Biochemist: The target is a fibronectin type III-like domain-containing protein from Clostridia.

Target sequence: MVGDEVVQMYVGFKNSSVERPIKLLRGFARVNLQPGESKEVKITCPKEELCWYNPKTEQMELEKMEYEVYIGSSSADSDLHMGKVTL

Starting minibinder: QAAARRAFANGEYLYVGRMPARIRGRRVRVEQPIYEEDPNRDPEEAIRDILEEAARSIEVLRRRGNHRAARAVRALARRRVRRVRAR

Structure prediction before any mutation:
């Protein structure tokens, strides 16, 4: 449909103490946007999708760190607005 | 393992607040809800919702030629389906 977009949310792990991908898609929302329109969309990401397996403790762990959050229309940095969330 | 399972059962989500973005020049605000996991949700209904939203988003992404994002959405949906099935 004309005006259909997918808002993508990536979470970045540049500050992680372990080797992780630079960023991963962790949310998305389909929205219809006509010229000049502005909308609020809801995107959820369970914190468990941010966990990593710690082989020393043998547990899935949520790292306490500053995560990057990228919102936009593609994974390319020029198409993303970046924010930060500390857990 | 028990501590990680309890954190997942509490339904914690990454909260980013309201984050502005632009999608092809149009303004979007991402809002994340705060809610607790519903332990009584029908797993088959949850899986159906995950797959339907992913399919609609993939269609939009493919029409725009964003095949990388389409593959990422599919992978995330499969990950979320696996999590529901593991409950």

All structures and binding outcomes here are a model's predictions, not measurements. What does the binder swap R56→E do?

Structural biologist: R56, in helix 1, lies against the target's R30, positive beside positive. The mutant ranks level with the start, which remains our reference. Glutamate makes a salt bridge to R30, but two contacts elsewhere disappear, perhaps offsetting it.

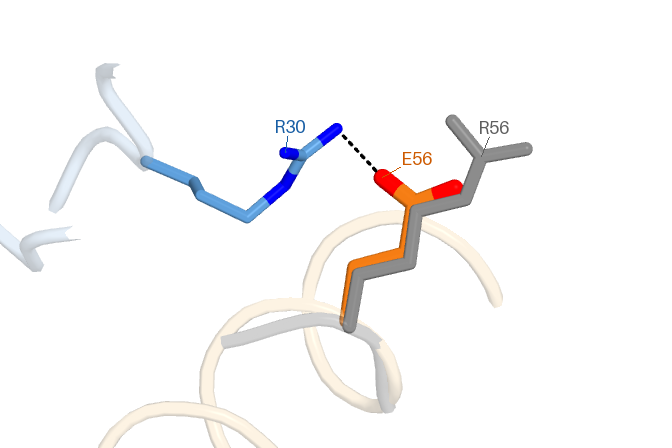
R56→E beside target R30, with the old side chain gray, the new one orange and target residues blue. Here and below, any dashes link polar atoms that lie close in one sampled model; some don't hold up in repeat predictions, and the text doesn't count them.

Biochemist: And E12→Q, in strand 1?

Structural biologist: E12 shares a backbone hydrogen bond with target K47. The ranking hardly moves. Glutamine only grazes target C45, P46 and K47, so that bond seems dispensable.

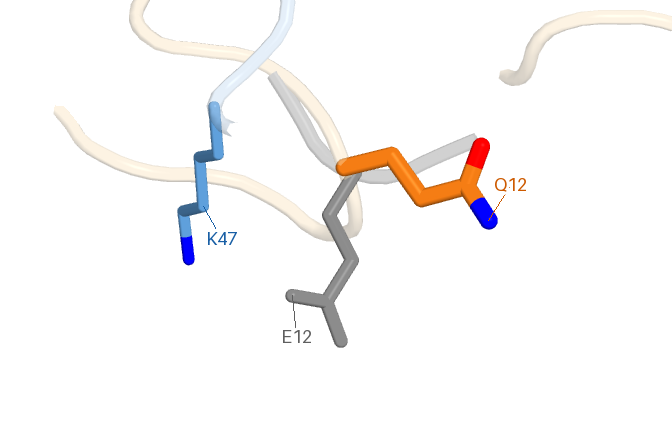
E12→Q near target K47.

Biochemist: What about L61→F, in helix 1?

Structural biologist: L61 rests on target V6. This mutant is far inferior by the score. The model cannot place the binder reliably, so I can only suggest that the ring is too bulky for the leucine's space.

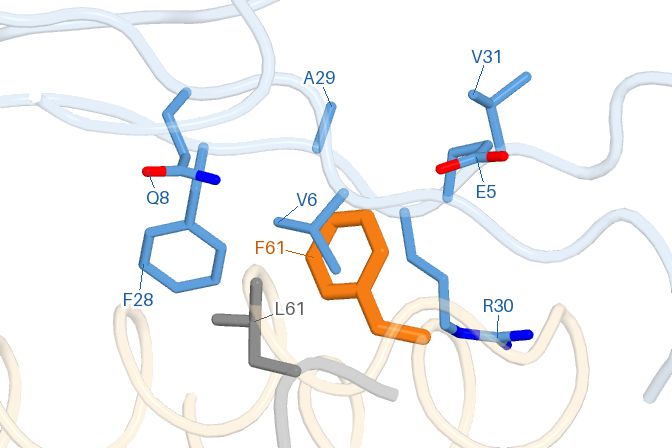
L61→F laid onto the reference pose, near target V6, Q8 and F28.

Biochemist: How does Y35→D fare?

Structural biologist: Y35, in strand 2, just brushes target T44. The mutant ranks about the same. Aspartate finds no lasting partner, and the binder shifts, losing strand 1 contacts with target C45, V69 and V85, apparently at little cost.

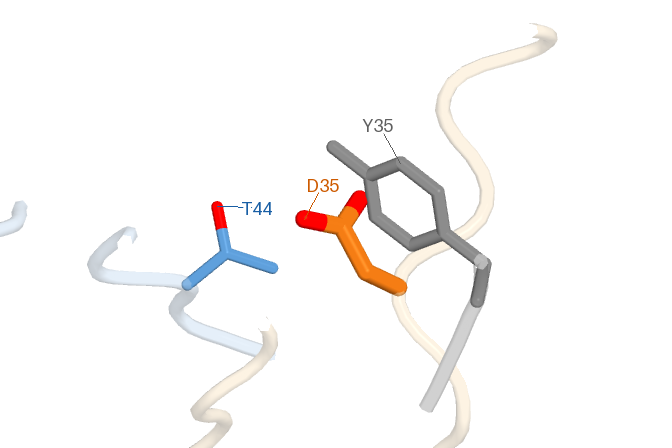
Y35→D near target T44.

Biochemist: What if R22→G removes a side chain?

Structural biologist: R22, in strand 1, lies against target H81 and hydrogen-bonds to it through the backbone. The score is essentially unchanged. Glycine lets go of H81, and the binder shifts and sheds the same strand 1 contacts, suggesting that this arginine is no anchor.

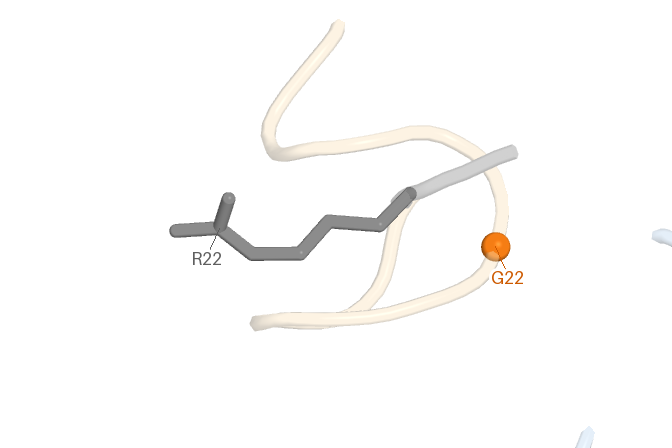
R22→G, with the old binder laid onto the new pose.

Biochemist: And Q32→W?

Structural biologist: Q32, in strand 2, touches target I43 and hydrogen-bonds to its backbone. The mutant ranks better and becomes the reference. Tryptophan settles against target M9 and V69, and covering those nonpolar side chains probably outweighs the lost bond. Other binder contacts rearrange: L14 and V16 give up some, while Y15 reaches target V85, M19 target H81, and R26 target E5.

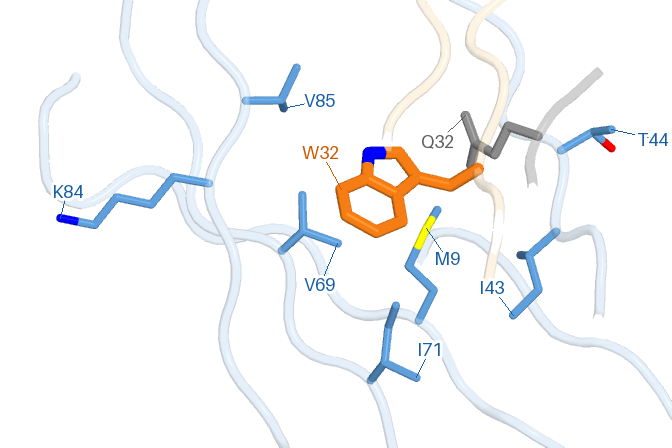
Q32→W among target M9, I43, V69, I71 and V85.

Biochemist: With W32 carried forward, what does R56→K do?

Structural biologist: R56 still sits against target R30. The result is roughly a tie. Lysine keeps both the contact and the like-charge pairing, so the chemistry changes little.

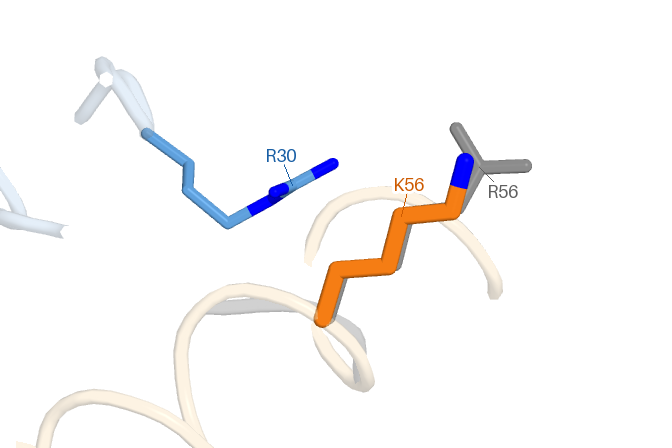
R56→K beside target R30.

Biochemist: How about V60→R, a turn along that helix?

Structural biologist: V60 nestles among target D4, E5, V6 and R30. The mutant is inferior by the score. Arginine keeps those neighbours and adds a salt bridge to D4 and a hydrogen bond to the E5 backbone. However, it brings positive charge near R30, and binder R26 loses its bridge to target E5. Those costs may exceed the gains.

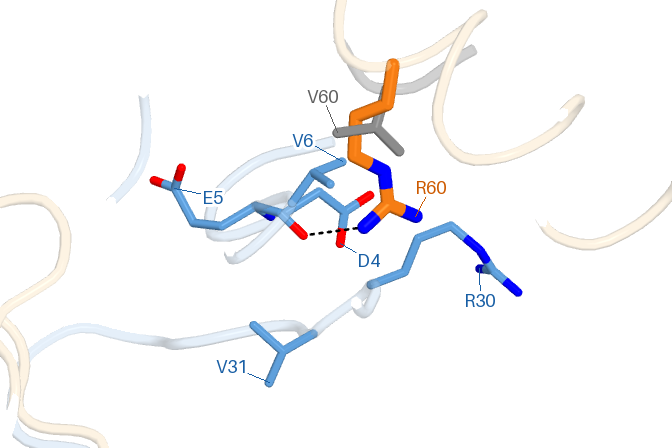
V60→R among target D4, E5, V6 and R30.

Biochemist: What happens with L61→Y?

Structural biologist: This replaces the leucine on target V6, and it ranks far worse. Tyrosine only skims a different target residue, Y53, and helix 1 loses contacts at target F28 and R30. As with phenylalanine, an aromatic ring probably cannot fit where leucine does.

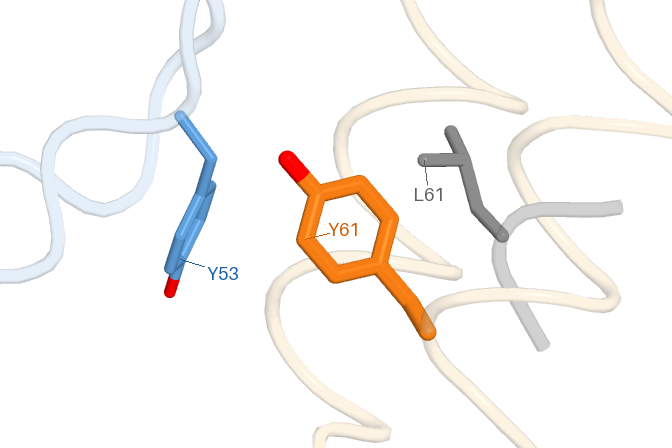
L61→Y near target Y53, with the old binder laid onto the new pose.

Biochemist: And E53→L?

Structural biologist: Binder E53, in helix 1, leans on target F28. The ranking holds steady. Leucine makes the same contact, with no evident reward for being more hydrophobic.

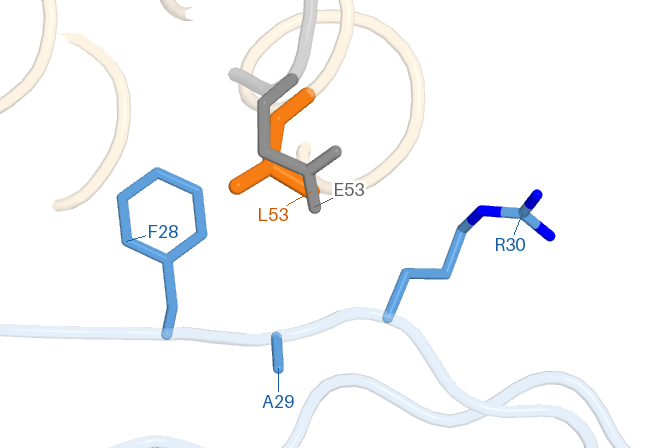
E53→L near target F28, A29 and R30.

Biochemist: What does Y15→W do in strand 1?

Structural biologist: Y15 covers target V85 and L87. Mutant and reference score about alike. Tryptophan covers the same pair and hydrogen-bonds to the backbone of target T86, so tyrosine may already supply the useful packing.

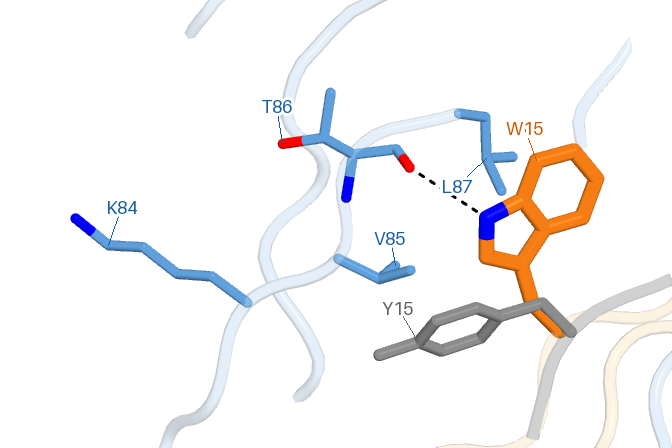
Y15→W beside target V85, T86 and L87.

Biochemist: What about L76→E, in helix 2?

Structural biologist: L76 contacts the target's L25, R26 and F28. The mutant is neither superior nor inferior to speak of. Glutamate gives up L25 and F28 and sits near the target's negative E49, but a salt bridge to target R26 plausibly compensates.

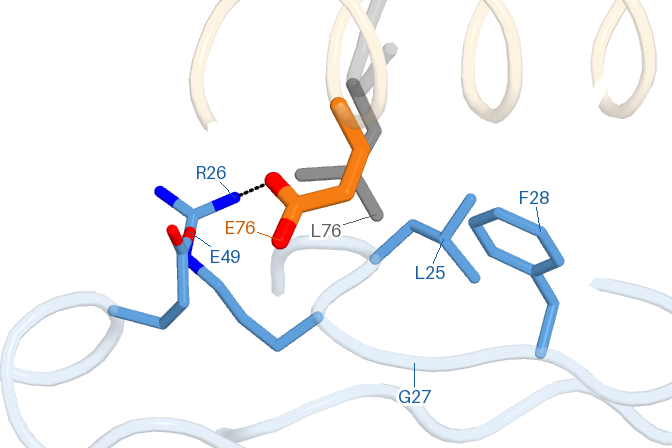
L76→E among target L25, R26, F28 and E49.

Biochemist: And V28→E, in strand 2?

Structural biologist: V28 sits against target L33 and V41. By the score, this mutant is far inferior. Glutamate holds no stable contact, the binder moves, and strand 1 loses packing on target H81, M82 and V85. Burying a charge on that nonpolar patch is probably too costly.

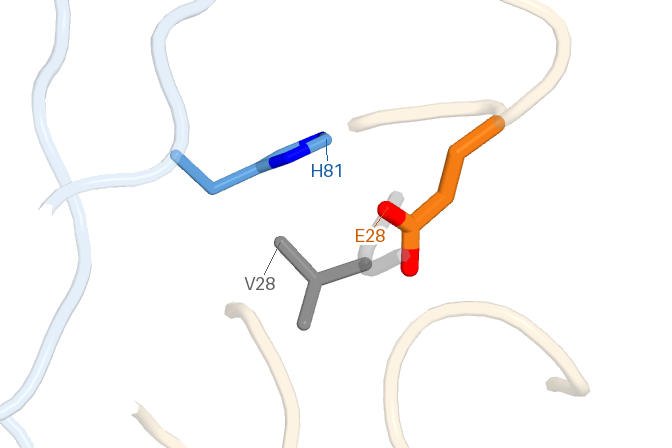
V28→E near target H81, with the old binder laid onto the new pose.

Biochemist: How does the binder's R26→Y compare?

Structural biologist: That strand 2 arginine forms a salt bridge with target E5, touches target L33 and hydrogen-bonds to its backbone. The rank stays much the same. Tyrosine retains only the L33 packing, which suggests the polar links are optional.

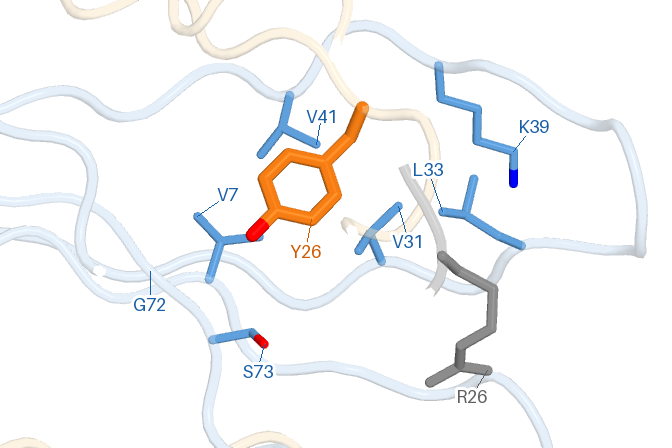
R26→Y near target V7, L33 and V41, with the old binder laid onto the new pose.

Biochemist: What about V30→F?

Structural biologist: V30, also in strand 2, meets target I43 and I71. The mutant ranks worse. Phenylalanine reaches target V7 and V41 as well, while binder R26 loses its hold on target E5. The ring may crowd a site that valine already fills.

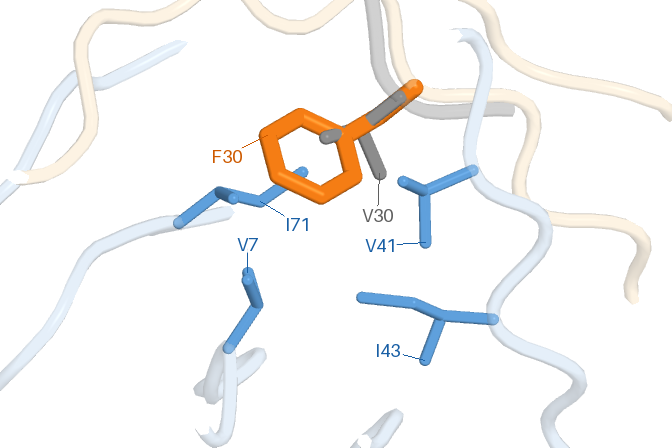
V30→F among target V7, V41, I43 and I71.

Biochemist: And P33→V, along the same strand?

Structural biologist: P33 touches target K42 and T44 and shares a backbone hydrogen bond with target C45. This mutant is superior by the score and becomes the reference. Valine pairs its backbone with both I43 and C45 of the target. Proline lacks an amide hydrogen, so supplying one likely completes the pairing between the strands.

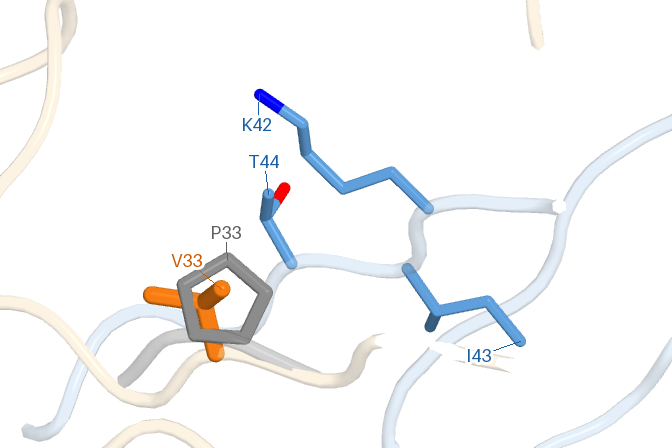
P33→V beside target K42, I43 and T44.

Biochemist: With W32 and V33 in place, what does R22→Y do?

Structural biologist: R22 now makes only glancing contact with target H81. The mutant ranks on a par with the reference. Tyrosine finds no steady partner, again suggesting that this position contributes little.

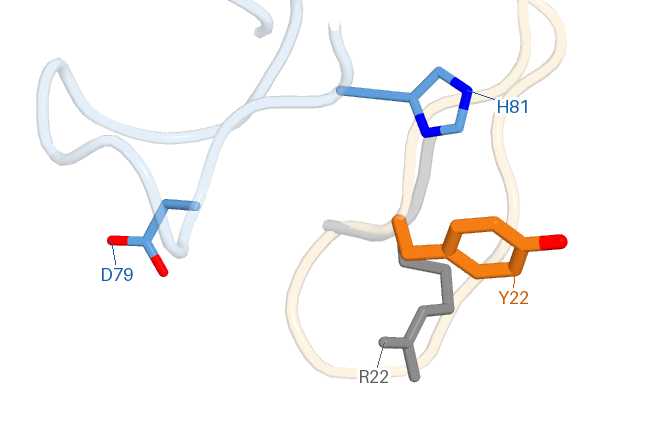
R22→Y near target D79 and H81.

Biochemist: How about reversing a charge with R64→E?

Structural biologist: R64, in helix 1, hydrogen-bonds to the backbone of target D4 and forms a salt bridge with target E5. The score barely changes. Glutamate loses both links and puts like charge near E5, so the contacts don't explain this tolerance.

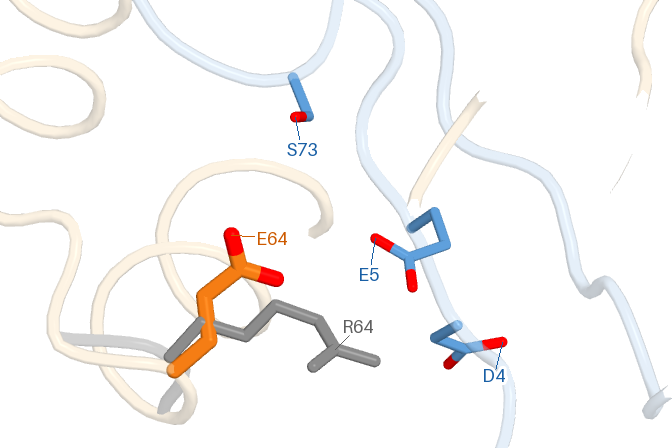
R64→E near target D4, E5 and S73.

Biochemist: And E53→L on this reference?

Structural biologist: Binder E53 still rests on target F28, and again the ranking is about even. Leucine preserves that contact, so either side chain seems to serve.

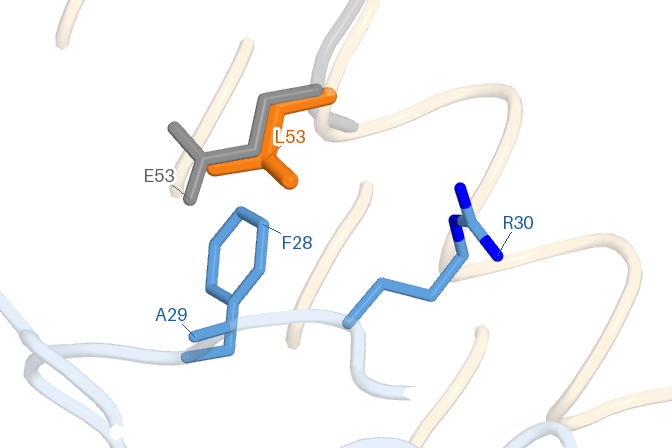
E53→L beside target F28, A29 and R30.

Biochemist: Which design is best overall?

Structural biologist: The one carrying Q32→W + P33→V. It ranks far better than the start, and its interface is predicted with confidence.

Final sequence: QAAARRAFANGEYLYVGRMPARIRGRRVRVEWVIYEEDPNRDPEEAIRDILEEAARSIEVLRRRGNHRAARAVRALARRRVRRVRAR

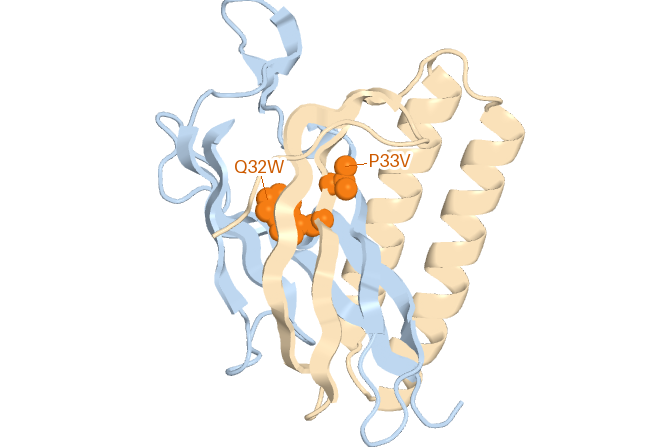
The final complex, with the target pale blue, the binder pale orange and the side chains changed by Q32→W + P33→V as orange spheres.

Biochemist: So what does this target want from a binder?

Structural biologist: The predictions favor a binder strand paired backbone to backbone along target K39 to K47, with a residue at binder position 33, such as valine, that can donate a backbone hydrogen bond. That strand's side chains do best when nonpolar and matched to their space: compact valines at 28 and 30, and a large tryptophan at 32 against target M9, V69, I71 and V85. Binder Y15, M19 and I23 extend the packing, though the last two are never varied.

The helices cover target V6, L25 and F28, and there the predictions prefer aliphatic V60 and L61 in the binder. Binder positions 22, 26, 53, 56, 64 and 76 tolerate the swaps tried, and no swap that gives the new side chain a salt bridge improves the rank. For predicted binding, avoid aromatic rings at 61 and glutamate at 28 above all, and also phenylalanine at 30, arginine at 60 and proline at 33.